# An antibody Fv against an Anaerolineae N-acetyltransferase

The starting design was an antibody Fv that rested loops from both chains on an N-acetyltransferase from an Anaerolineae bacterium. All structures and binding outcomes here are computer predictions, not measurements.

Target sequence: MNFDANELEVINNTEAQRFEIHLGDDLAVLEYMNFGSNIAYTHTEVPPAYEGKGVGARLAHAALEYAKEQGLKVNPVCPYVKSYLRRHPEYESIIWGN

Starting design: VH: QVQLVQSGAEVKKPGSSVKVSCKASGGSVSDLLISWVRQAPGQGLEWMGWILRNYGLINYAQKFQGRVIITADESSNTAYMELNSLKSEDTAVYYCAKDLEGSGDDGGSYYLLVLDIWGQGTMVTVSS VL: DIVLTQTPLSLPVSLGDQASISCRSSQSLPSSISLSRLHWYLQKPGQSPKLLIYKASNRFSGVPDRFSGSGSGTDFTLKISRVEAEDLGVYFCSQDRGLPSVTFGAGTKLELK

Folding the sequences together gives this model.
């Protein structure tokens, strides 16, 4: 079976304050809170069946591109986003406190 | 092992303010997600807000927005909760509690909003 | 807002009984992810609450194996296989949605008949 996380649609559910990927009956999420000119990425959760397949990275990429597009500084409270940022120095300028 | 020790009981008049302290030991208050929870006599638990000082983030329950101020002072290793414009219905035991931290895949910590260590509680009585 | 409804509000038992406490959520919690966001606390008389179970079924460190949690979606259960005197007190369920907020059930008082 060919699974490519890069083909997954990421939905910004603004009412629930989270980015979502729908995986059949499952849901992968990256939750956020708005703080004026900042956005806090607070929790990333990927269903166990889809762990290690790039779903979390797809969520993190979409979230960081959103912050960049909106001119927001990022508080990377979520460890997954924090780790993603360490591997992706192209986002250094949008990290809160830099 | 983190411990949280709170300030002593207080008796207040309506319209006044109270500031409860929560001193951490065994860890830095700036590294902890500290929540405040209250319990009126004979009643259940009510979450008031949390602070995560290392990220400059504070969040208040909507019911308390505008009346509660939550802070943390790194030099004294102490978190504070101040509740203003007190009413008789604010009579309660006030608790501080810290979040249970998990580890990420690459060794980072994460927060679960699960309160694993609680202070002993501070009774605040509001009476005329 | 998510409302947690606990039943029963009072549960009289004899020591050695099995006890079962229910917590129902007004909205479905994510059940397709191994992390259910429902937690259980015990508050013994005169004490602060103590964490028992987190993420529906995970026993916190030091919690005896006579405690077990289960459930998903809207229906969650805490079971005590053989009630001991130290288990008496008020049990609260709680839920979270990440960092925004925590809500609690009204509590279930486990007491001797």
């Amino acid at each position: 079976m060919n699974f490519d996380a890069n083909e997954l649609e990421v939905i910004n559910n603004t009412e629930a304050q989270r980015f979502e990927i729908h995986l059949g009956d499952d849901l992968a999420v990256l939750e956020y809170m708005n703080f004026g000119s900042n956005i806090a990425y607070t929790h990333t959760e990927v269903p166990p069946a889809y762990e290690g397949k790039g779903v979390g990275a797809r969520l993190a990429h979409a979230a960081l591109e959103y912050a960049k597009e909106q001119g927001l500084k990022v508080n990377p409270v979520c460890p997954y986003v924090k780790s993603y940022l360490r591997r992706h120095p192209e986002y250094e300028s949008i990290i809160w406190g830099n | 092992q983190v411990q949280l020790v709170q300030s002593g009981a207080e008796v207040k008049k309506p319209g006044s303010s109270v500031k409860v302290s929560c001193k951490a030991s065994g860890g830095s208050v700036s590294d902890l997600l500290i929540s405040w929870v209250r319990q009126a006599p004979g009643q259940g638990l009510e979450w008031m807000g949390w602070i995560l000082r290392n990220y400059g983030l504070i969040n208040y329950a909507q019911k308390f927005q505008g009346r509660v101020i939550i802070t943390a002072d790194e030099s004294s290793n102490t978190a504070y909760m101040e509740l203003n414009s007190l009413k008789s219905e604010d009579t309660a035991v006030y608790y501080c509690a810290k979040d249970l931290e998990g580890s990420g895949d690459d060794g980072g910590s994460y927060y679960l909003l699960v309160l694993d260590i609680w202070g002993q509680g501070t009774m605040v009585t509001v009476s005329s | 807002d998510i409302v947690l409804t606990q039943t029963p509000l009072s549960l009289p038992v004899s020591l050695g009984d099995q006890a079962s406490i229910s917590c129902r959520s007004s909205q479905s919690l994510p059940s397709s992810i191994s992390l259910s966001r429902l937690h259980w606390y015990l508050q013994k008389p005169g004490q602060s609450p103590k964490l028992l179970i987190y993420k529906a079924s995970n026993r916190f460190s030091g919690v005896p194996d006579r405690f077990s949690g289960s459930g998903s979606g809207t229906d969650f259960t805490l079971k005590i296989s053989r009630v001991e005197a130290e288990d008496l007190g008020v049990y609260f369920c709680s839920q979270d949605r990440g960092l925004p907020s925590v809500t609690f059930g009204a509590g279930t008082k486990l007491e001797l008949k």

Binder residues carry H: (heavy) or L: (light), target residues have no prefix, and numbering is sequential along each chain.

In CDR-H2, H:Trp50 and H:Asn59 lay against Met33, H:Leu57 met Phe35 and Asn75, and H:Tyr55 hydrogen-bonded to Lys82 and, through its backbone, to Asn75. CDR-H3 covered Val77, Pro79 and Ser83, while L:Arg37 formed a salt bridge with Glu31. Each mutant was built on, and compared with, the best design so far, called the template.

## CDR-H3 and the light-chain loops

H:Leu112 to Arg with L:Pro100 to Gln brought a large improvement in predicted affinity. Where leucine had no stable contact, arginine paired with Glu31 and touched His43. Glutamine traded proline's Met33 contact for hydrogen bonds to Gln17 and the Ala16 backbone. Either set of polar contacts could have helped, and both mutations entered the template.

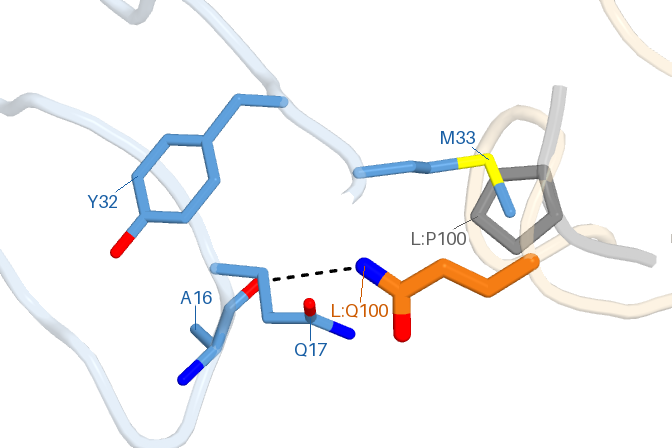
L:Pro100 to Gln, with the old side chain gray, the new one orange, and target residues Ala16, Gln17, Tyr32 and Met33 blue. Only one of the repeated predictions is pictured each time, with dashes for its possible hydrogen bonds; the text goes by what most predictions agree on, which may be fewer bonds.

With H:Gly104 to Asp, H:Arg112 to Thr and L:Ser32 to Asn, modelled binding improved, giving a new template. Asparagine lay against Asp26 and bonded to the Leu27 backbone, L:Ile33 gained Val29, and aspartate grazed Pro79 and Tyr80. Threonine gave up the Glu31 salt bridge, so that bridge was apparently dispensable.

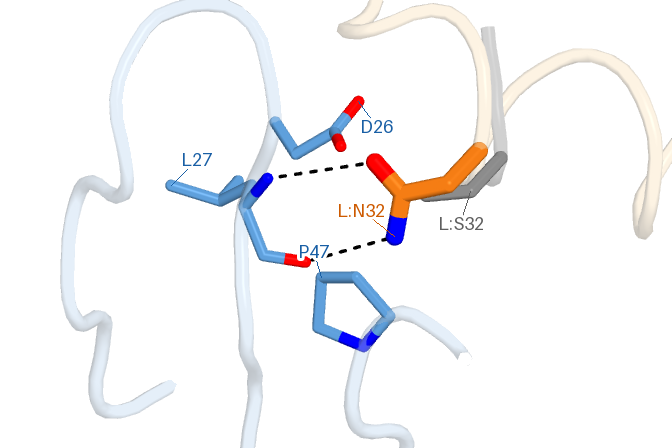
L:Ser32 to Asn beside Asp26, Leu27 and Pro47.

The mutant combining H:Trp50 to Asp, H:Tyr111 to Phe, L:Ser31 to Leu and L:Asn32 to Asp was predicted to lose much affinity. It could not be placed reliably, leaving its contacts unknown. Replacing an aromatic ring with a charge beside hydrophobic Met33 was one plausible cost.

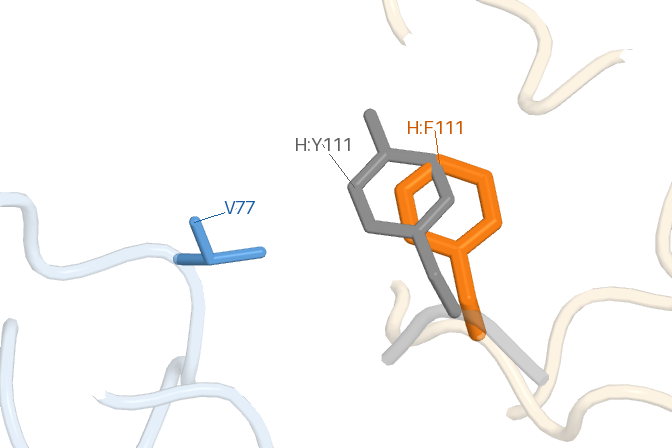
H:Tyr111 to Phe near Val77, with the mutant laid onto the template's pose.

For H:Gly108 to Asp, L:Leu29 to Ala, L:Arg97 to Leu and L:Gly98 to His, the computed verdict was a loss. Aspartate bridged to Arg86 and histidine reached Glu31, Thr42 and His43, while the other two mutations shed only faint contacts. The contacts did not explain the decline.

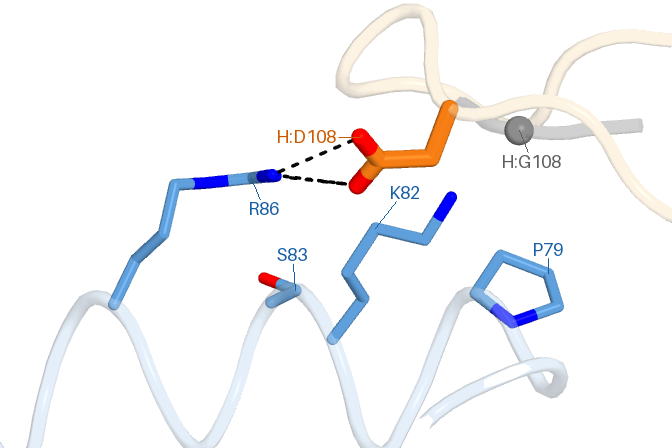
H:Gly108 to Asp among Pro79, Lys82, Ser83 and Arg86.

## CDR-H2 and CDR-L1

With H:Leu52 to Phe and L:Pro30 to Tyr, predicted binding went down. Phenylalanine met Val77 more fully, and tyrosine kept Leu27 while adding Asp25, Asp26 and a bond to His22. However, L:Gln100 lost its Gln17 hydrogen bond, suggesting that added bulk disturbed the fit elsewhere.

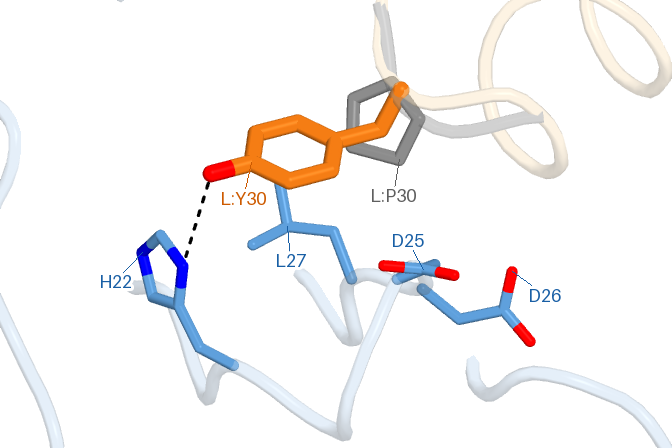
L:Pro30 to Tyr beside His22, Asp25, Asp26 and Leu27.

H:Leu57 to Tyr, L:Ile33 to His and L:Leu99 to Val brought a steep decline in expected affinity. Tyrosine added bonds to Asn38 and Asn75, and valine added Met33. Possibly outweighing these, H:Tyr55 lost its backbone bond to Asn75, and histidine gave up isoleucine's hydrophobic packing against Leu27 and Val29.

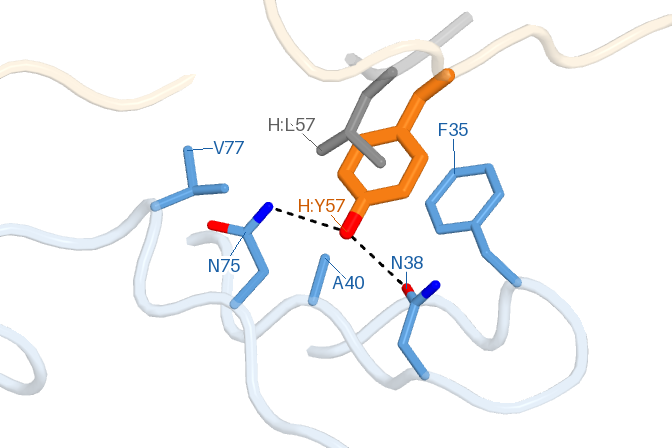
H:Leu57 to Tyr among Phe35, Asn38, Ala40 and Asn75.

With H:Tyr55 to His and L:Ser36 to Lys, modelled binding held steady, and the template stayed. Histidine lost Lys82 but kept the backbone bond to Asn75 and bonded to it by its side chain too. Lysine paired with Glu45. Gains and losses may have cancelled.

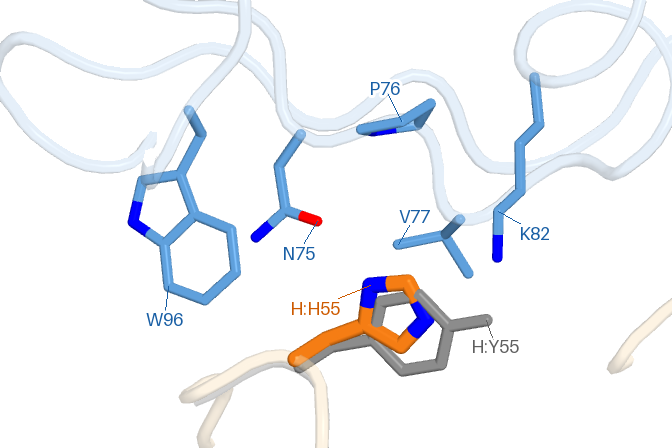
H:Tyr55 to His beside Asn75, Val77 and Lys82.

The mutant carrying H:Leu57 to Asp, H:Asp105 to Trp and L:Gly98 to Ser was expected to lose affinity heavily. No dependable binding geometry emerged, though a carboxylate would seem a poor substitute for leucine against Phe35.

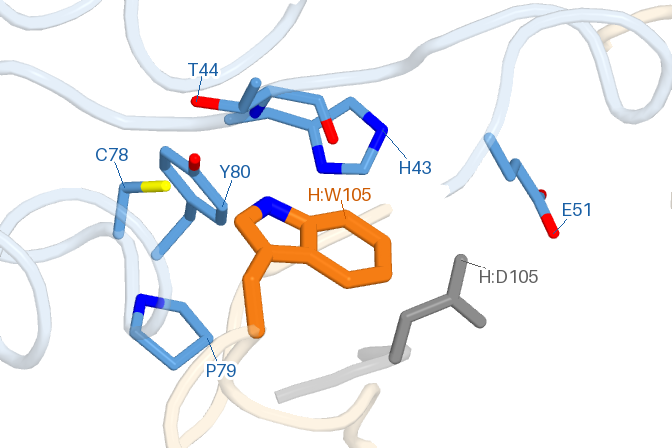
H:Asp105 to Trp near His43, Glu51 and Tyr80, with the mutant laid onto the template's pose.

For H:Trp50 to Phe, H:Asn59 to Trp and H:Asp104 to Trp, the predicted verdict was a large loss. The smaller H:Phe50 no longer reached Met33, and H:Trp104 found no lasting partner. H:Trp59 covered Met33 and Phe35, apparently without compensating.

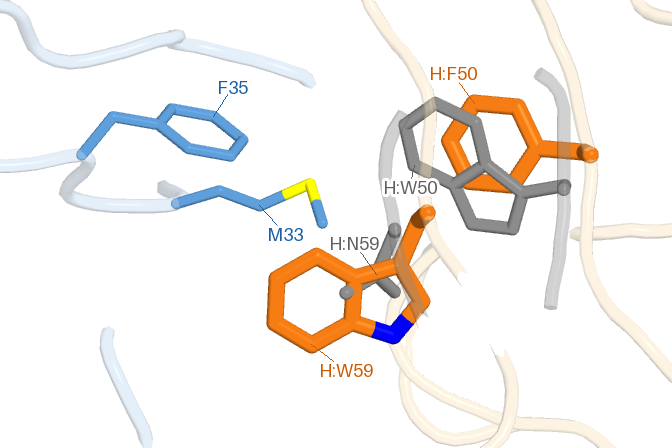
H:Asn59 to Trp and H:Trp50 to Phe beside Met33 and Phe35.

After H:Asp105 to Glu, L:Asn32 to Ser, L:Leu35 to Asp and L:Gln100 to Arg, computed binding fell. Arginine gained a Glu31 salt bridge, but neither new acid engaged the target. Serine let go of Asp26 and Leu27, and L:Ile33 left Val29, so a loosened CDR-L1 may have been responsible.

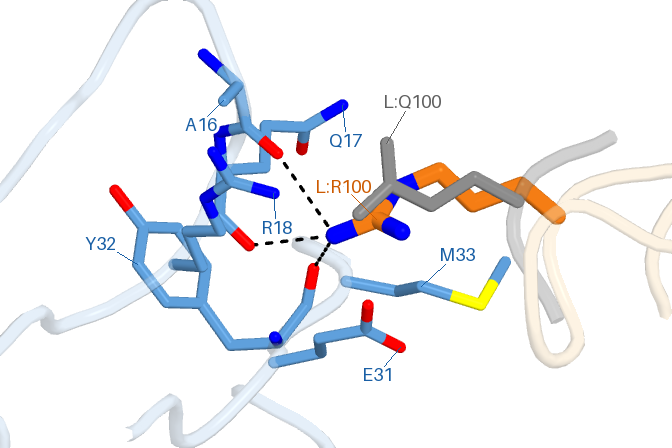
L:Gln100 to Arg among Ala16, Gln17, Glu31, Tyr32 and Met33.

H:Leu57 to Phe with L:Arg97 to His gave a sharp decline in predicted affinity. The ring reached beyond Phe35 to Ala40, Asn75 and Val77, while histidine lost only glancing contacts. The H:Tyr55 backbone bond disappeared again, perhaps through crowding, and L:Gln100 lost its Gln17 bond.

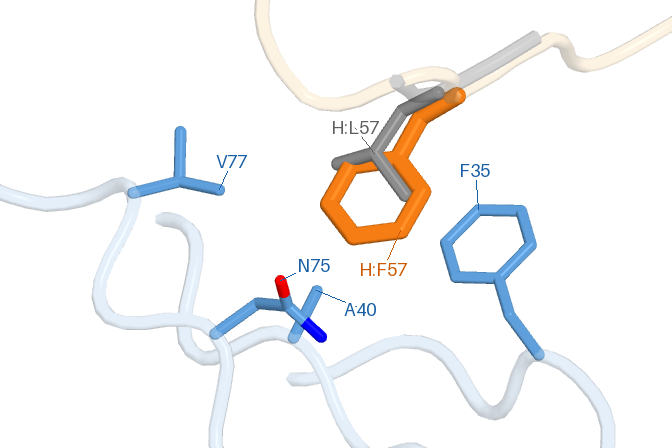
H:Leu57 to Phe among Phe35, Ala40, Asn75 and Val77.

## CDR-L1 and the heavy-chain loops

With H:Asp104 to Gly, L:Asn32 to Ser and L:Ser36 to Thr, modelled binding deteriorated. This time serine kept asparagine's contacts, yet L:Ile33 again left Val29. That loss may have mattered, as may the faint contacts with Pro79, Tyr80 and Glu45 that the other mutations removed.

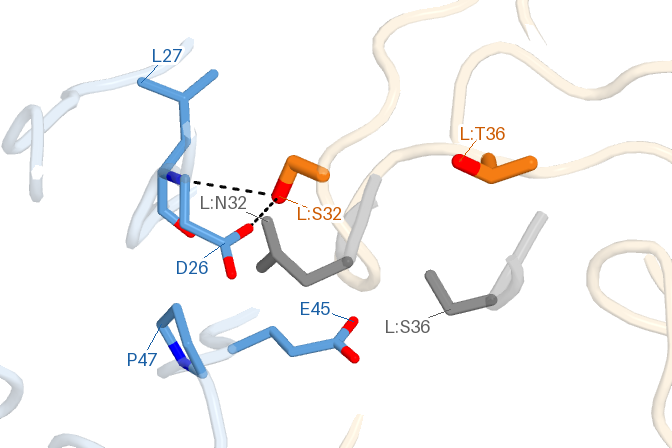
L:Asn32 to Ser and L:Ser36 to Thr near Asp26, Leu27 and Glu45.

The mutant with H:Tyr111 to Asp, L:Leu29 to Arg and L:Pro30 to Arg was predicted to lose a great deal of affinity. Aspartate touched His43 instead of Val77, proline's packing against Leu27 vanished, and neither arginine found a firm partner. Lost hydrophobic contact probably contributed, along with L:Gln100 losing contacts at Ala16 and Gln17.

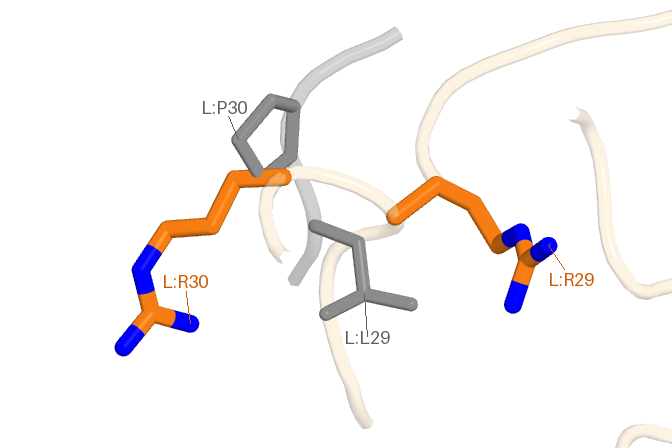
L:Pro30 to Arg and L:Leu29 to Arg, with the template laid onto the mutant's pose and no target residue close enough to draw.

For H:Asp105 to His and L:Pro30 to Trp, the computed verdict was a loss. Histidine removed a negative charge near Glu51, and tryptophan kept Leu27. But L:Ile33 left Leu27, and the bonds from H:Tyr55 to Asn75 and L:Gln100 to Gln17 broke, again suggesting that a large ring here unsettled the fit.

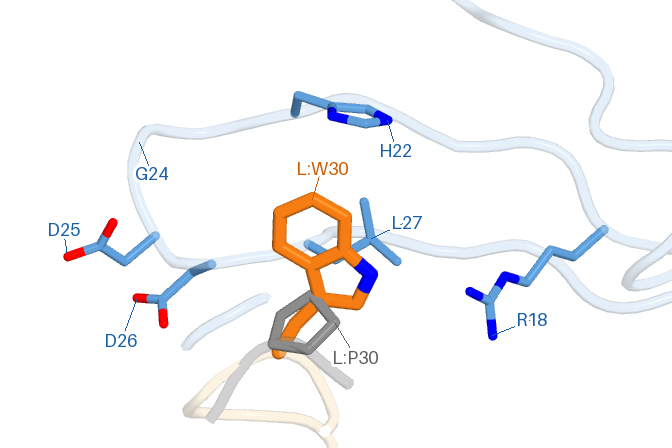
L:Pro30 to Trp near Arg18, His22, Asp26 and Leu27.

With H:Asn59 to Phe, L:Pro30 to Leu and L:Ser31 to Leu, predicted binding stayed put, as did the template. Phenylalanine added Phe35, and L:Leu31 reached Val29 and Glu45. Meanwhile L:Leu30 lost Leu27 and L:Ile33 shifted to Asp25 and Asp26, in what looked like an even exchange.

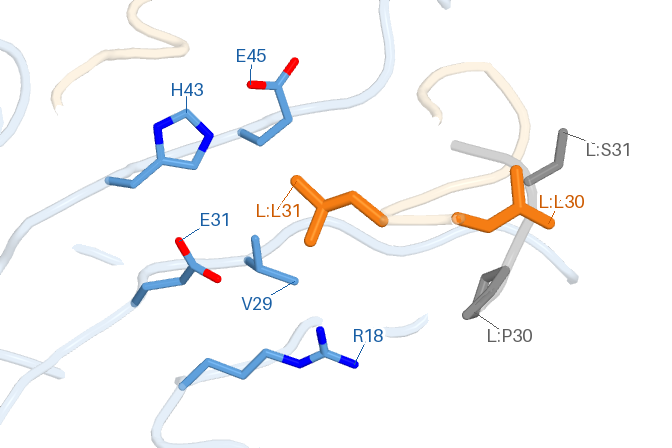
L:Ser31 to Leu and L:Pro30 to Leu near Arg18, Val29 and Glu45, with the template laid onto the mutant's pose.

H:Leu57 to Trp, H:Asp105 to Phe and L:Ser36 to Lys produced a large decline in expected affinity. Lysine paired with Glu45, phenylalanine made no stable contact, and tryptophan spread from Phe35 to Ala40, Asn75 and Val77. H:Tyr55 lost its bonds to Asn75 and Lys82, consistent with crowding, and H:Tyr110 left Pro79.

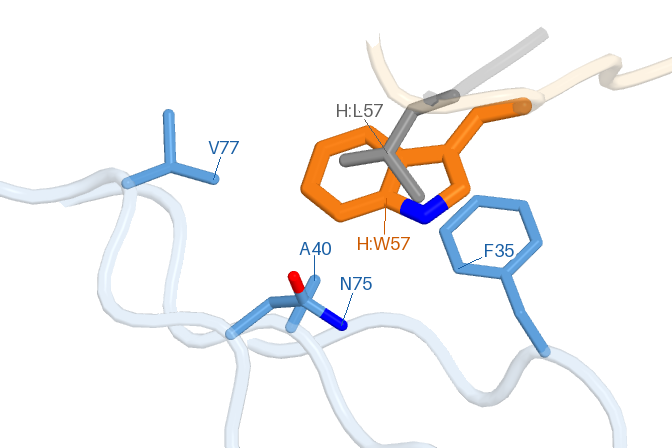
H:Leu57 to Trp among Phe35, Ala40, Asn75 and Val77.

With H:Gly108 to Asp, H:Ser109 to Lys, L:Asn32 to Pro and L:Ser36 to Lys, modelled binding improved, and this mutant became the template. H:Asp108 lay against Pro79 and Lys82, and both it and H:Asp106 formed salt bridges with Arg86. Proline exchanged asparagine's hydrogen bond for packing across Leu27, Val29 and Glu45, while neither lysine engaged firmly. Charge pairing and a reseated CDR-L1 plausibly helped, but H:Asp108 had also appeared in a losing mutant and could not take sole credit.

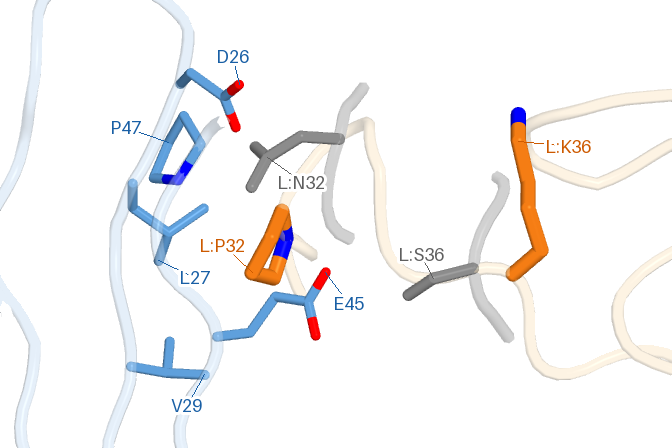
L:Asn32 to Pro and L:Ser36 to Lys near Leu27, Val29 and Glu45.

The mutant with H:Ile58 to Lys and L:Ser31 to Ile was predicted to keep the template's affinity and was not adopted. Before and after, the heavy-chain position only brushed Phe35, and the light-chain position Arg18, Asp26 and Leu27, which probably explained the tolerance.

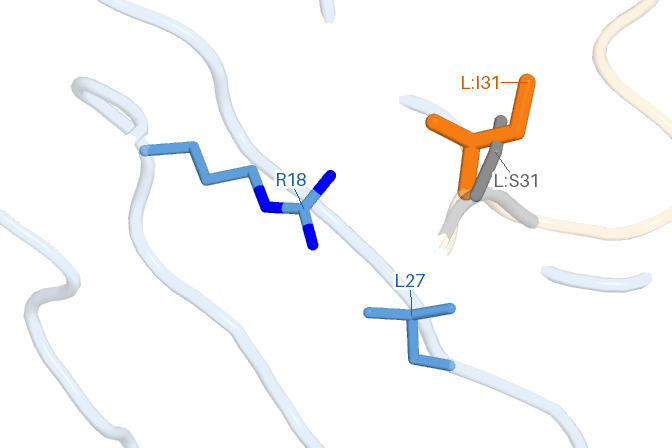
L:Ser31 to Ile near Arg18 and Leu27.

## The whole interface

The best design carried H:Asp104, H:Asp108, H:Lys109, H:Thr112, L:Pro32, L:Lys36 and L:Gln100, and its predicted binding was far better than that of the start.

Final design: VH: QVQLVQSGAEVKKPGSSVKVSCKASGGSVSDLLISWVRQAPGQGLEWMGWILRNYGLINYAQKFQGRVIITADESSNTAYMELNSLKSEDTAVYYCAKDLEGSDDDGDKYYTLVLDIWGQGTMVTVSS VL: DIVLTQTPLSLPVSLGDQASISCRSSQSLPSPISLKRLHWYLQKPGQSPKLLIYKASNRFSGVPDRFSGSGSGTDFTLKISRVEAEDLGVYFCSQDRGLQSVTFGAGTKLELK

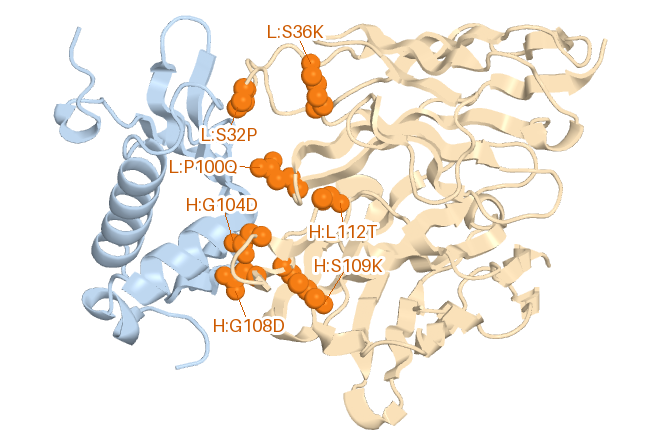
The final complex, with the target pale blue, the binder pale orange and side chains that differ from the start as orange spheres.

Because mutations always came in groups, preferences at single positions remain inferences. In the heavy chain, the predictions favored keeping the aromatics H:Trp50 on Met33, H:Tyr110 on Pro79 and H:Tyr111 on Val77. They also favored the modest hydrophobic H:Leu57 against Phe35, an intact backbone bond from H:Tyr55 to Asn75, and the acids H:Asp106 and H:Asp108 facing Arg86. In the light chain, they favored polar L:Gln100 near Gln17, basic L:Arg37 at Glu31, and nonpolar cover for Leu27 and Val29, finally supplied by L:Pro32.

The predictions disfavored mutants with an aromatic or aspartate replacing H:Leu57, a smaller residue replacing H:Trp50, or a large ring or arginine replacing L:Pro30. Bulk that added contacts while breaking existing hydrogen bonds repeatedly went with weaker predicted binding.